Tuning a minibinder against a thioesterase domain-containing protein

The target is a thioesterase domain-containing protein from Candidatus Giovannonibacteria.

Target sequence, possibly a single domain of the protein: MIEVIDMKKEKSFQDYFPGNGCAGCGPANKTAHGHRIKTRWGSKPALETICEWKPALHPACRAGRPGTLHGGCAISLMDCNSIWTAIAARYEFEGRPFGSKPIIYYVTAGLKEPCKFIRPLPLDADHLTILSKVMEMHEKSGTCVLYSEIVVKGIKYAETGVIAVRVKPDKKENWGWIHPTQKK

Starting minibinder sequence: SRLERILERIAPKIEDPEIQAKFREIIRQIEQAENEKEERFYLKRAENYLKRNNKPLYREFMALLRQ

All structures here are computed, so read every effect on binding as a prediction, not a measurement.

1. Problem: The starting binder is our template, the best design so far. Its K22 forms a salt bridge with target E92, its Y42 touches target P45 and L47, and its N48 touches target F93 and E94. Would K22E/Y42V/N48E help or hurt the interaction? Solution: It is predicted to hurt, so the template stays. No reliable bound arrangement emerges. The new glutamates may repel target E92 and E94, but their effect cannot be separated from the loss of the tyrosine.

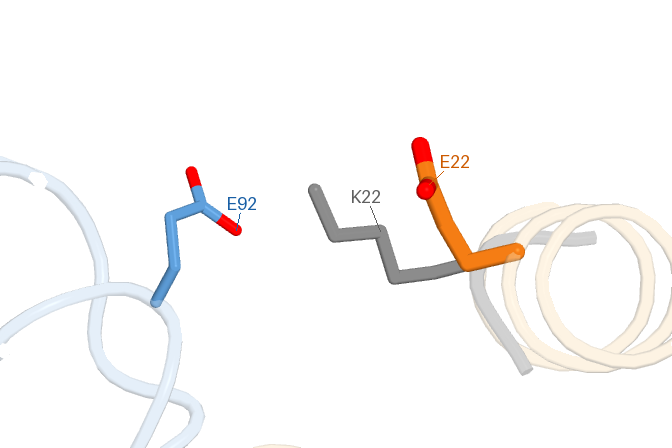
K22E is overlaid on the template's pose, with the old side chain in gray, the new one in orange and target E92 in blue. Each close-up shows one of several predicted models, with close polar atoms joined by dashes; the text counts only contacts that most of the models share.

2. Problem: Binder E25, in helix 2, has no consistent contact with the target. Does the E25Q variant lose or gain affinity relative to the template? Solution: Neither gain nor loss is predicted, and the template is kept. The variant's placement is uncertain, but the result suggests that this negative charge matters little.

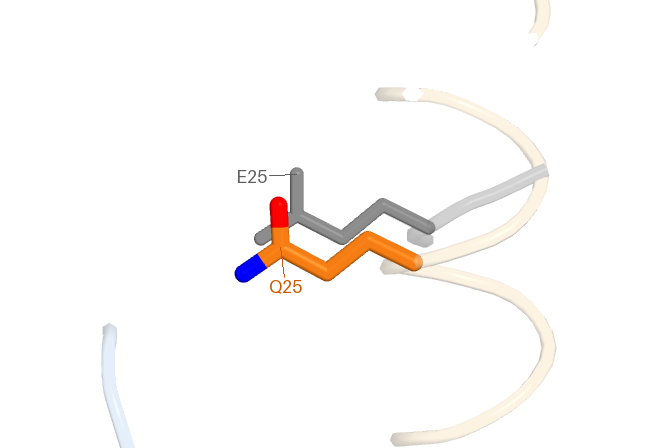
E25Q is shown with no target residue near enough to draw.

3. Problem: In helix 3, binder F41 nestles against target A46, L47, A89 and F93, while binder K44 lies against target F93 and pairs with E139. What is the impact of F41K/K44R on binding strength? Solution: Predicted binding strength decreases, and the design is dropped. The model cannot place it with confidence. K44R preserves the charge, so the likelier culprit is F41K, which puts a charged group into a greasy patch.

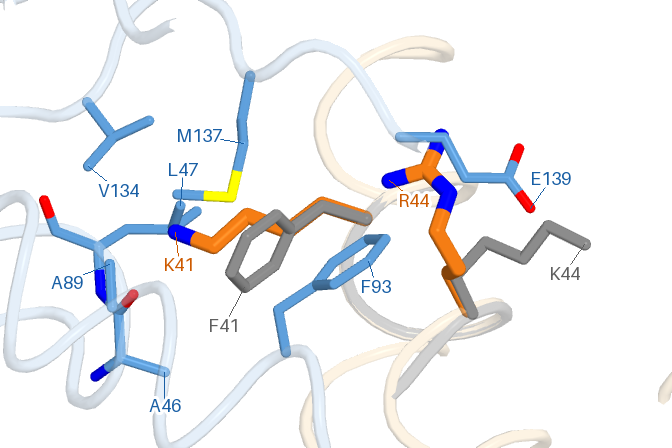
F41K/K44R is overlaid on the template's pose, near target residues including L47, A89, F93 and E139.

4. Problem: Binder Y49, in helix 3, rests on G95 in a target loop. Would Y49H make a stronger or a weaker candidate? Solution: Neither; it seems equivalent in the prediction, and the template keeps Y49. Histidine finds no lasting contact, and binder R45 stops leaning on target F93. Those contacts apparently add little in this template.

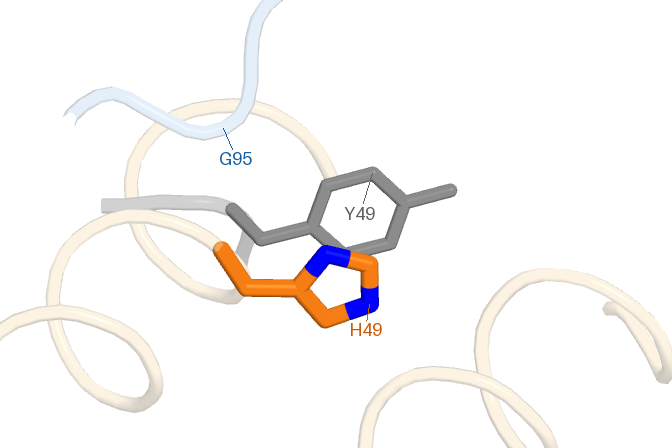
Y49H is shown beside target G95.

5. Problem: Binder K44 lies along target F93 and makes a salt bridge with target E139. Is binding gained or reduced with K44D? Solution: Reduced, according to the model, so the lysine stays. There is no dependable structure to inspect, but aspartate would plausibly repel target E139, and it lacks the long carbon chain that lysine lays against the aromatic ring.

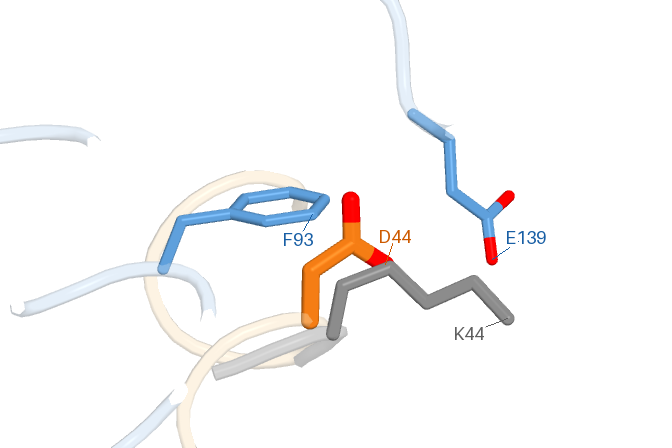
K44D is shown with target F93 and E139.

6. Problem: Binder E38, in helix 3, forms salt bridges with target K44 and K133 and touches L47. Binder F41 sits in the target's hydrophobic patch around A89 and F93. Would E38P/F41L help or hurt? Solution: The prediction is that it hurts, and neither substitution is kept. How this variant would sit is unclear. Proline removes the charge and may distort the helix, while leucine offers less surface than phenylalanine, so either could be responsible.

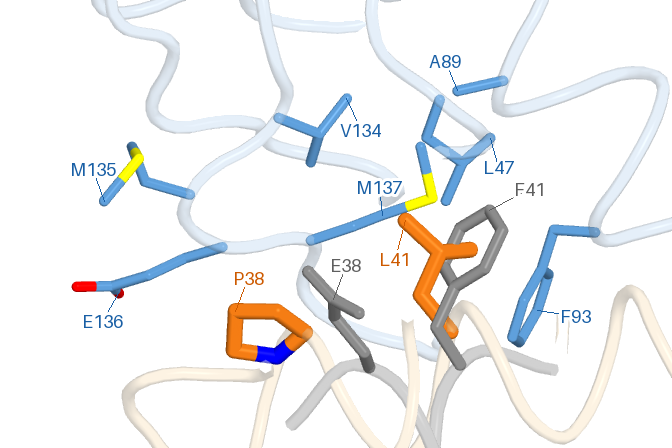
E38P/F41L is shown among target residues including L47, A89, F93 and M135.

7. Problem: Binder E34, in a loop, pairs with target K44. Binder R45, in helix 3, holds target E92 by a salt bridge and a backbone hydrogen bond, and also touches F93. Does E34Q/R45K lose or gain affinity? Solution: It loses predicted affinity, leaving the template unchanged. The modeled placement is too uncertain to reveal new contacts. Neutralizing binder E34 may cost its attraction to the target, and lysine may not reproduce arginine's interactions.

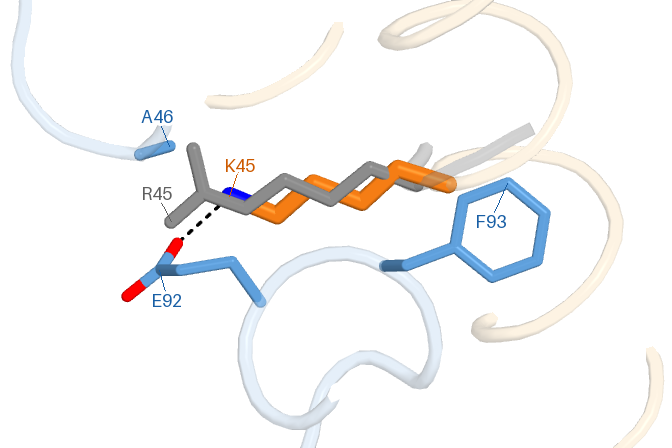
R45K is shown with target A46, E92 and F93.

8. Problem: Binder R45 spans target E92 and F93, engaging both the charge and the backbone of E92. What does R45A do to binding strength? Solution: Predicted binding strength increases greatly, and this design becomes the template. A45 still meets target F93. Binder Y42 now touches target A46, while binder Q29 loses its hydrogen bond to the backbone of target P45. Perhaps arginine's bulk costs more than its salt bridge repays, and alanine lets the helix settle more comfortably.

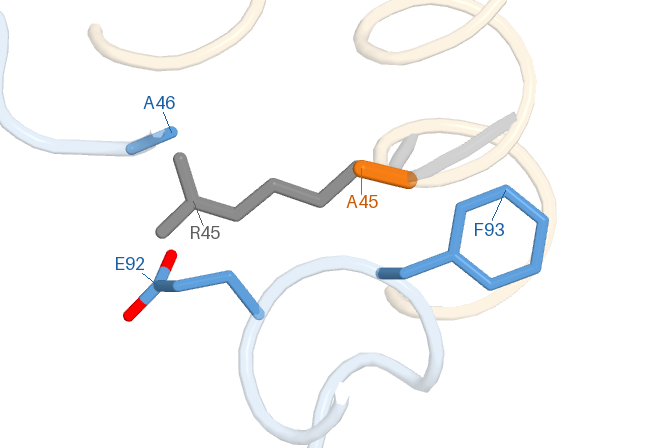
R45A is shown with target A46, E92 and F93.

9. Problem: Binder E8 in helix 1 and E31 in helix 2 have no regular target partner, and binder E25 now just grazes target P45. Would E8R/E25Q/E31A make a stronger or a weaker candidate? Solution: Stronger, the model suggests, and all three substitutions join the template. The new side chains add no contacts. Elsewhere, binder Q29 and Y42 gain hydrogen bonds to the backbone of target P45, and Y42 leaves target A46. The benefit may be indirect, perhaps from carrying less negative charge toward a site rich in glutamates.

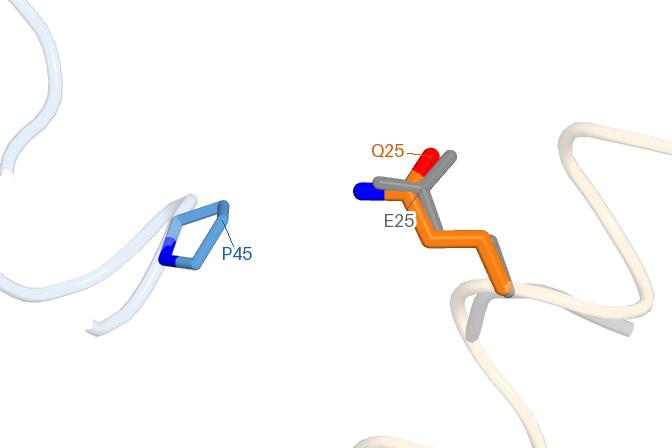
E25Q is shown beside target P45.

10. Problem: In this template, binder E34 pairs with target K44 and K133. Binder R52, in helix 3, lies against target R96 despite their matching charges. Is binding gained or reduced with E34G/R52Y? Solution: Predicted binding is reduced, so the template stands. G34 holds no contact and Y52 only brushes target G95. Binder Q29 and Y42 lose their hydrogen bonds to target P45, although Y42 regains target A46. Losing the loop's salt bridges may outweigh any relief from separating the arginines.

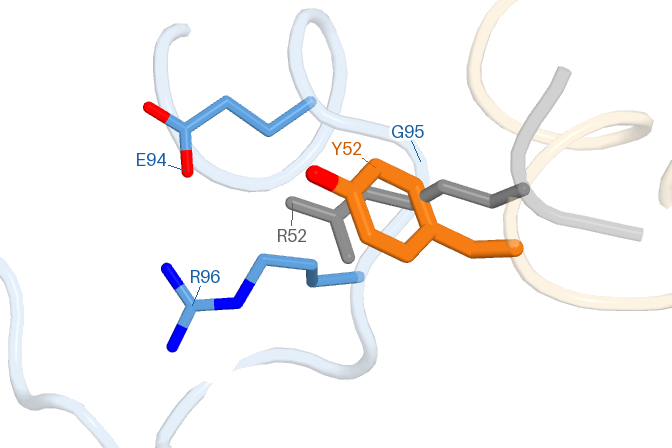
R52Y is shown with target E94, G95 and R96.

11. Problem: Binder Q32, in helix 2, has no persistent contact, while binder Y42 hydrogen-bonds to the backbone of target P45 and leans on L47. Would Q32G/Y42H help or hurt the interaction? Solution: It is predicted to help, and this design becomes the template. G32 skims target K44, and H42 stays against target L47 without the hydrogen bond. The contacts don't explain the gain. A smaller ring or more freedom near the loop might contribute, but neither substitution is tested alone.

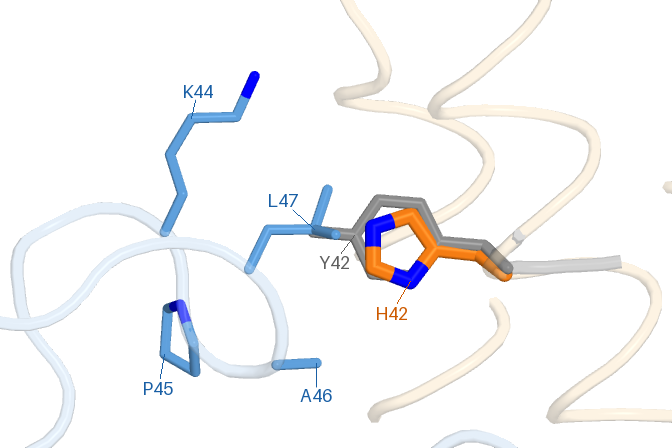
Y42H is shown with target K44, P45, A46 and L47.

12. Problem: Binder E38 bridges target K44 and K133 alongside L47, and binder A45 sits against target F93. Does E38W/A45V lose or gain affinity? Solution: It loses a great deal of predicted affinity and is discarded. The model finds no convincing way to seat it. Tryptophan cannot make the salt bridges, and branched valine may crowd a spot that suits alanine.

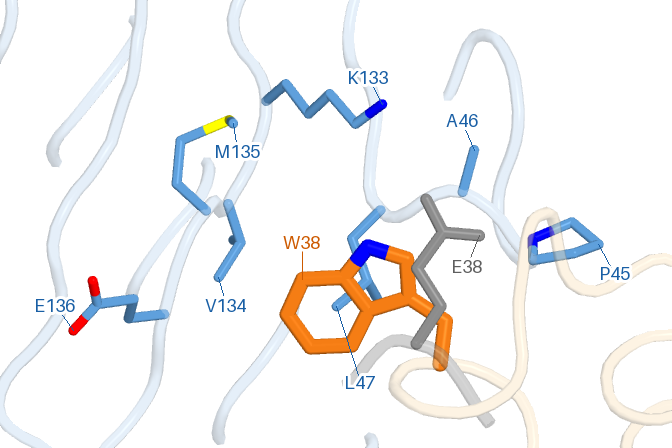
E38W is shown among target residues including P45, L47, K133 and M135.

13. Problem: Binder E34 pairs with target K44, while the binder's own K44 and A45 both touch target F93. How does E34D/K44S/A45M affect binding strength? Solution: Computed binding strength falls sharply, and the template is retained. Without a trustworthy pose, the reasons are guesses: aspartate shortens the acid's reach, serine offers target F93 little surface, and methionine may be too large for its place.

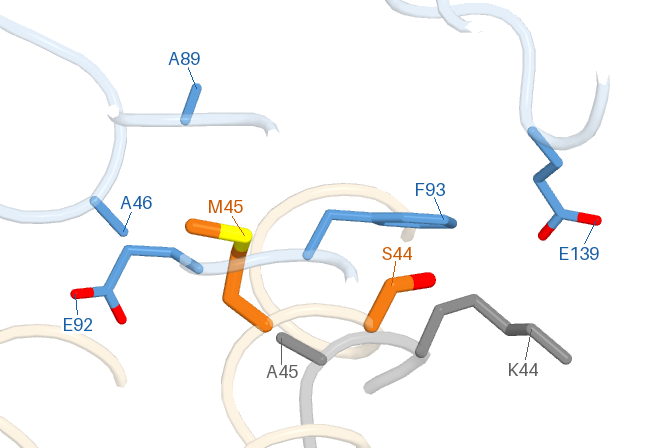
K44S/A45M is shown with target A46, A89, E92, F93 and E139.

14. Problem: Binder Y49 still lies against target G95. Would Y49W make a stronger or a weaker candidate? Solution: Weaker, going by the prediction, so tyrosine stays. Tryptophan rests on the same glycine, and the contacts offer no explanation. Since histidine is tolerated in an earlier template, the larger ring system may simply be harder to accommodate.

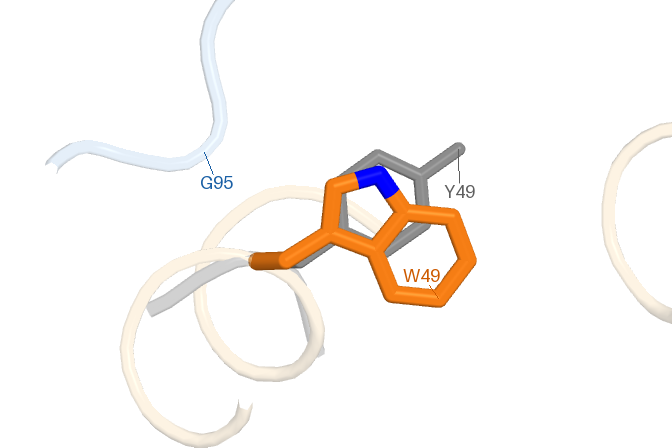
Y49W is shown beside target G95.

15. Problem: Binder K22 pairs with target E92, binder G32 grazes target K44, and binder E38 engages target K44, K133 and L47. Is binding gained or reduced with K22Q/G32S/E38I? Solution: Greatly reduced in the model, and nothing carries forward. The binder shifts position. Q22 only brushes target K44, S32 has no stable partner, and I38 skims target P45, L47, V134 and M135. Binder Q29 loses its hydrogen bond and E34 its salt bridge, suggesting that the removed charges help to align the wider interface.

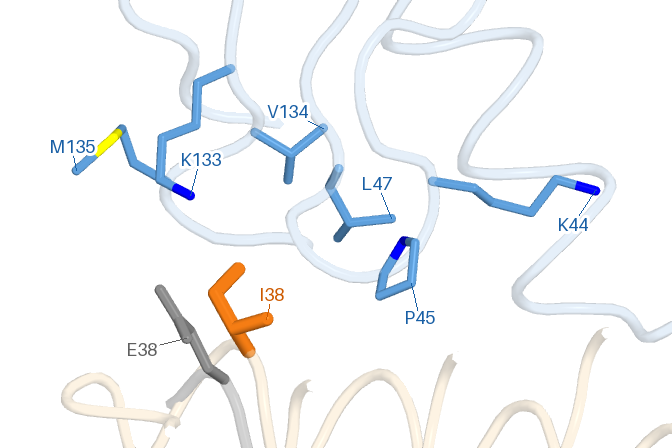
E38I is shown with target K44, P45, L47, K133, V134 and M135.

16. Problem: Binder E38 pairs with target K44 and K133, binder F41 fits among target L47, A89, F93 and M137, and binder R52 meets target R96. Would E38Q/F41M/R52Q help or hurt? Solution: It is predicted to hurt badly, so the template holds. Q38 hydrogen-bonds to the backbone of target V134 and touches M135, M41 contacts target V134 and M137, and Q52 bonds to the backbone of target E94. Binder R40 loses its salt bridge to target E139, and binder N48 its packing against target E94. The new contacts seem a poor trade for the salt bridges and aromatic anchor.

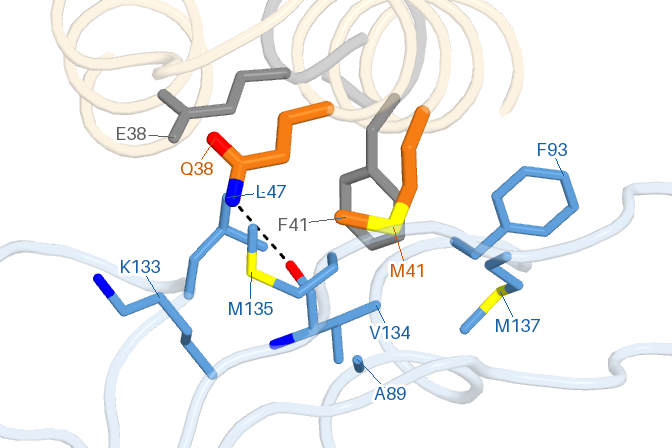
E38Q/F41M is shown with target L47, A89, F93, K133, V134, M135 and M137.

17. Problem: Binder G32 lightly touches target K44, binder K37 in helix 3 forms a salt bridge with target E136, and binder A45 meets target F93. Does G32E/K37S/A45I lose or gain affinity? Solution: Predicted affinity drops steeply, and the design is set aside. E32 merely grazes target K44, S37 brushes target M135, and I45 meets target E92 instead of F93. Binder Q25 and Q29 gain packing against target P45 and K44, respectively, but Q29 loses its hydrogen bond. Binder R40 loses its salt bridge, and binder F41 trades target A89 for A46. Isoleucine may nudge the helix out of place, compounding the loss of the lysine.

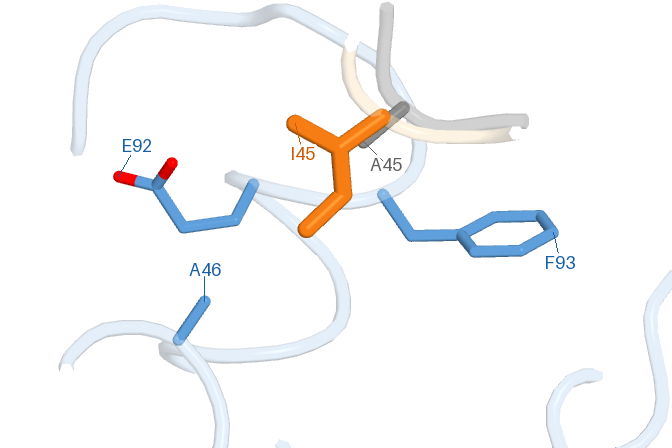
A45I is shown with target A46, E92 and F93.

18. Problem: Along helix 3, binder A45, Y49 and R52 touch target F93, G95 and R96, respectively. What is the impact of A45V/Y49G/R52V? Solution: Predicted binding strength decreases greatly, and the template stays. V45 contacts target E92, while G49 and V52 scarcely reach the target loop around G95. Binder F41 picks up target A46, but binder E38 loses its salt bridge to target K133. Crowding by V45, lost surface and glycine's tendency to loosen helices could all contribute.

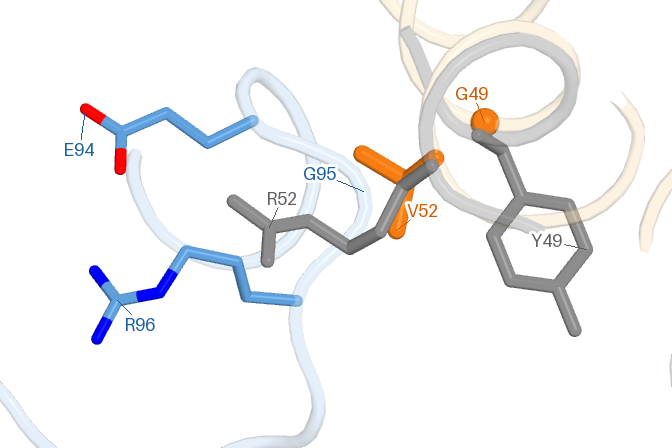
Y49G/R52V is shown with target E94, G95 and R96.

The best overall is design 11, which carries E8R/E25Q/E31A/Q32G/Y42H/R45A. It is predicted to bind far better than the starting design, and its interface is modeled with confidence.

Final sequence: SRLERILRRIAPKIEDPEIQAKFRQIIRQIAGAENEKEERFHLKAAENYLKRNNKPLYREFMALLRQ

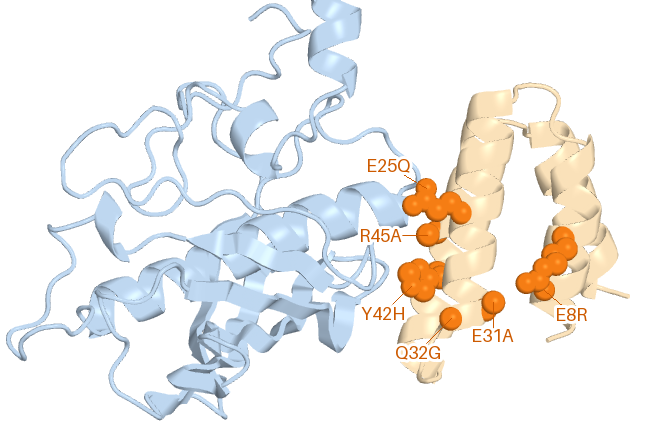
The final complex shows the target in pale blue and the binder in pale orange, with orange spheres for side chains that differ from the start.

For this target, the predictions favor a helix laid across a hydrophobic patch. At its center is aromatic binder F41, against target L47, A89, F93 and M137. One turn along, binder position 45 does best with a small side chain. R45A is the only substitution that brings a large gain alone, and every design that puts valine, isoleucine or methionine there fares far worse, though always alongside other changes. Binder H42, K44, N48 and Y49 extend the contact over target L47 and F93 through G95.

Around that center, the predictions favor complementary charges. Acidic binder E34 and E38 face target K44, with E38 also reaching target K133. Basic binder K22, K37 and R40 face target E92, E136 and E139, respectively. Support for these pairs comes from modeled contacts and combined substitutions, so their individual worth is uncertain. Replacing glutamates that have little or no target contact also appears useful.

The models argue against an acid at binder position 44 and tryptophan at 49, each tested alone. Less directly, they discourage replacing binder E34, E38 or F41, or adding bulk at position 45.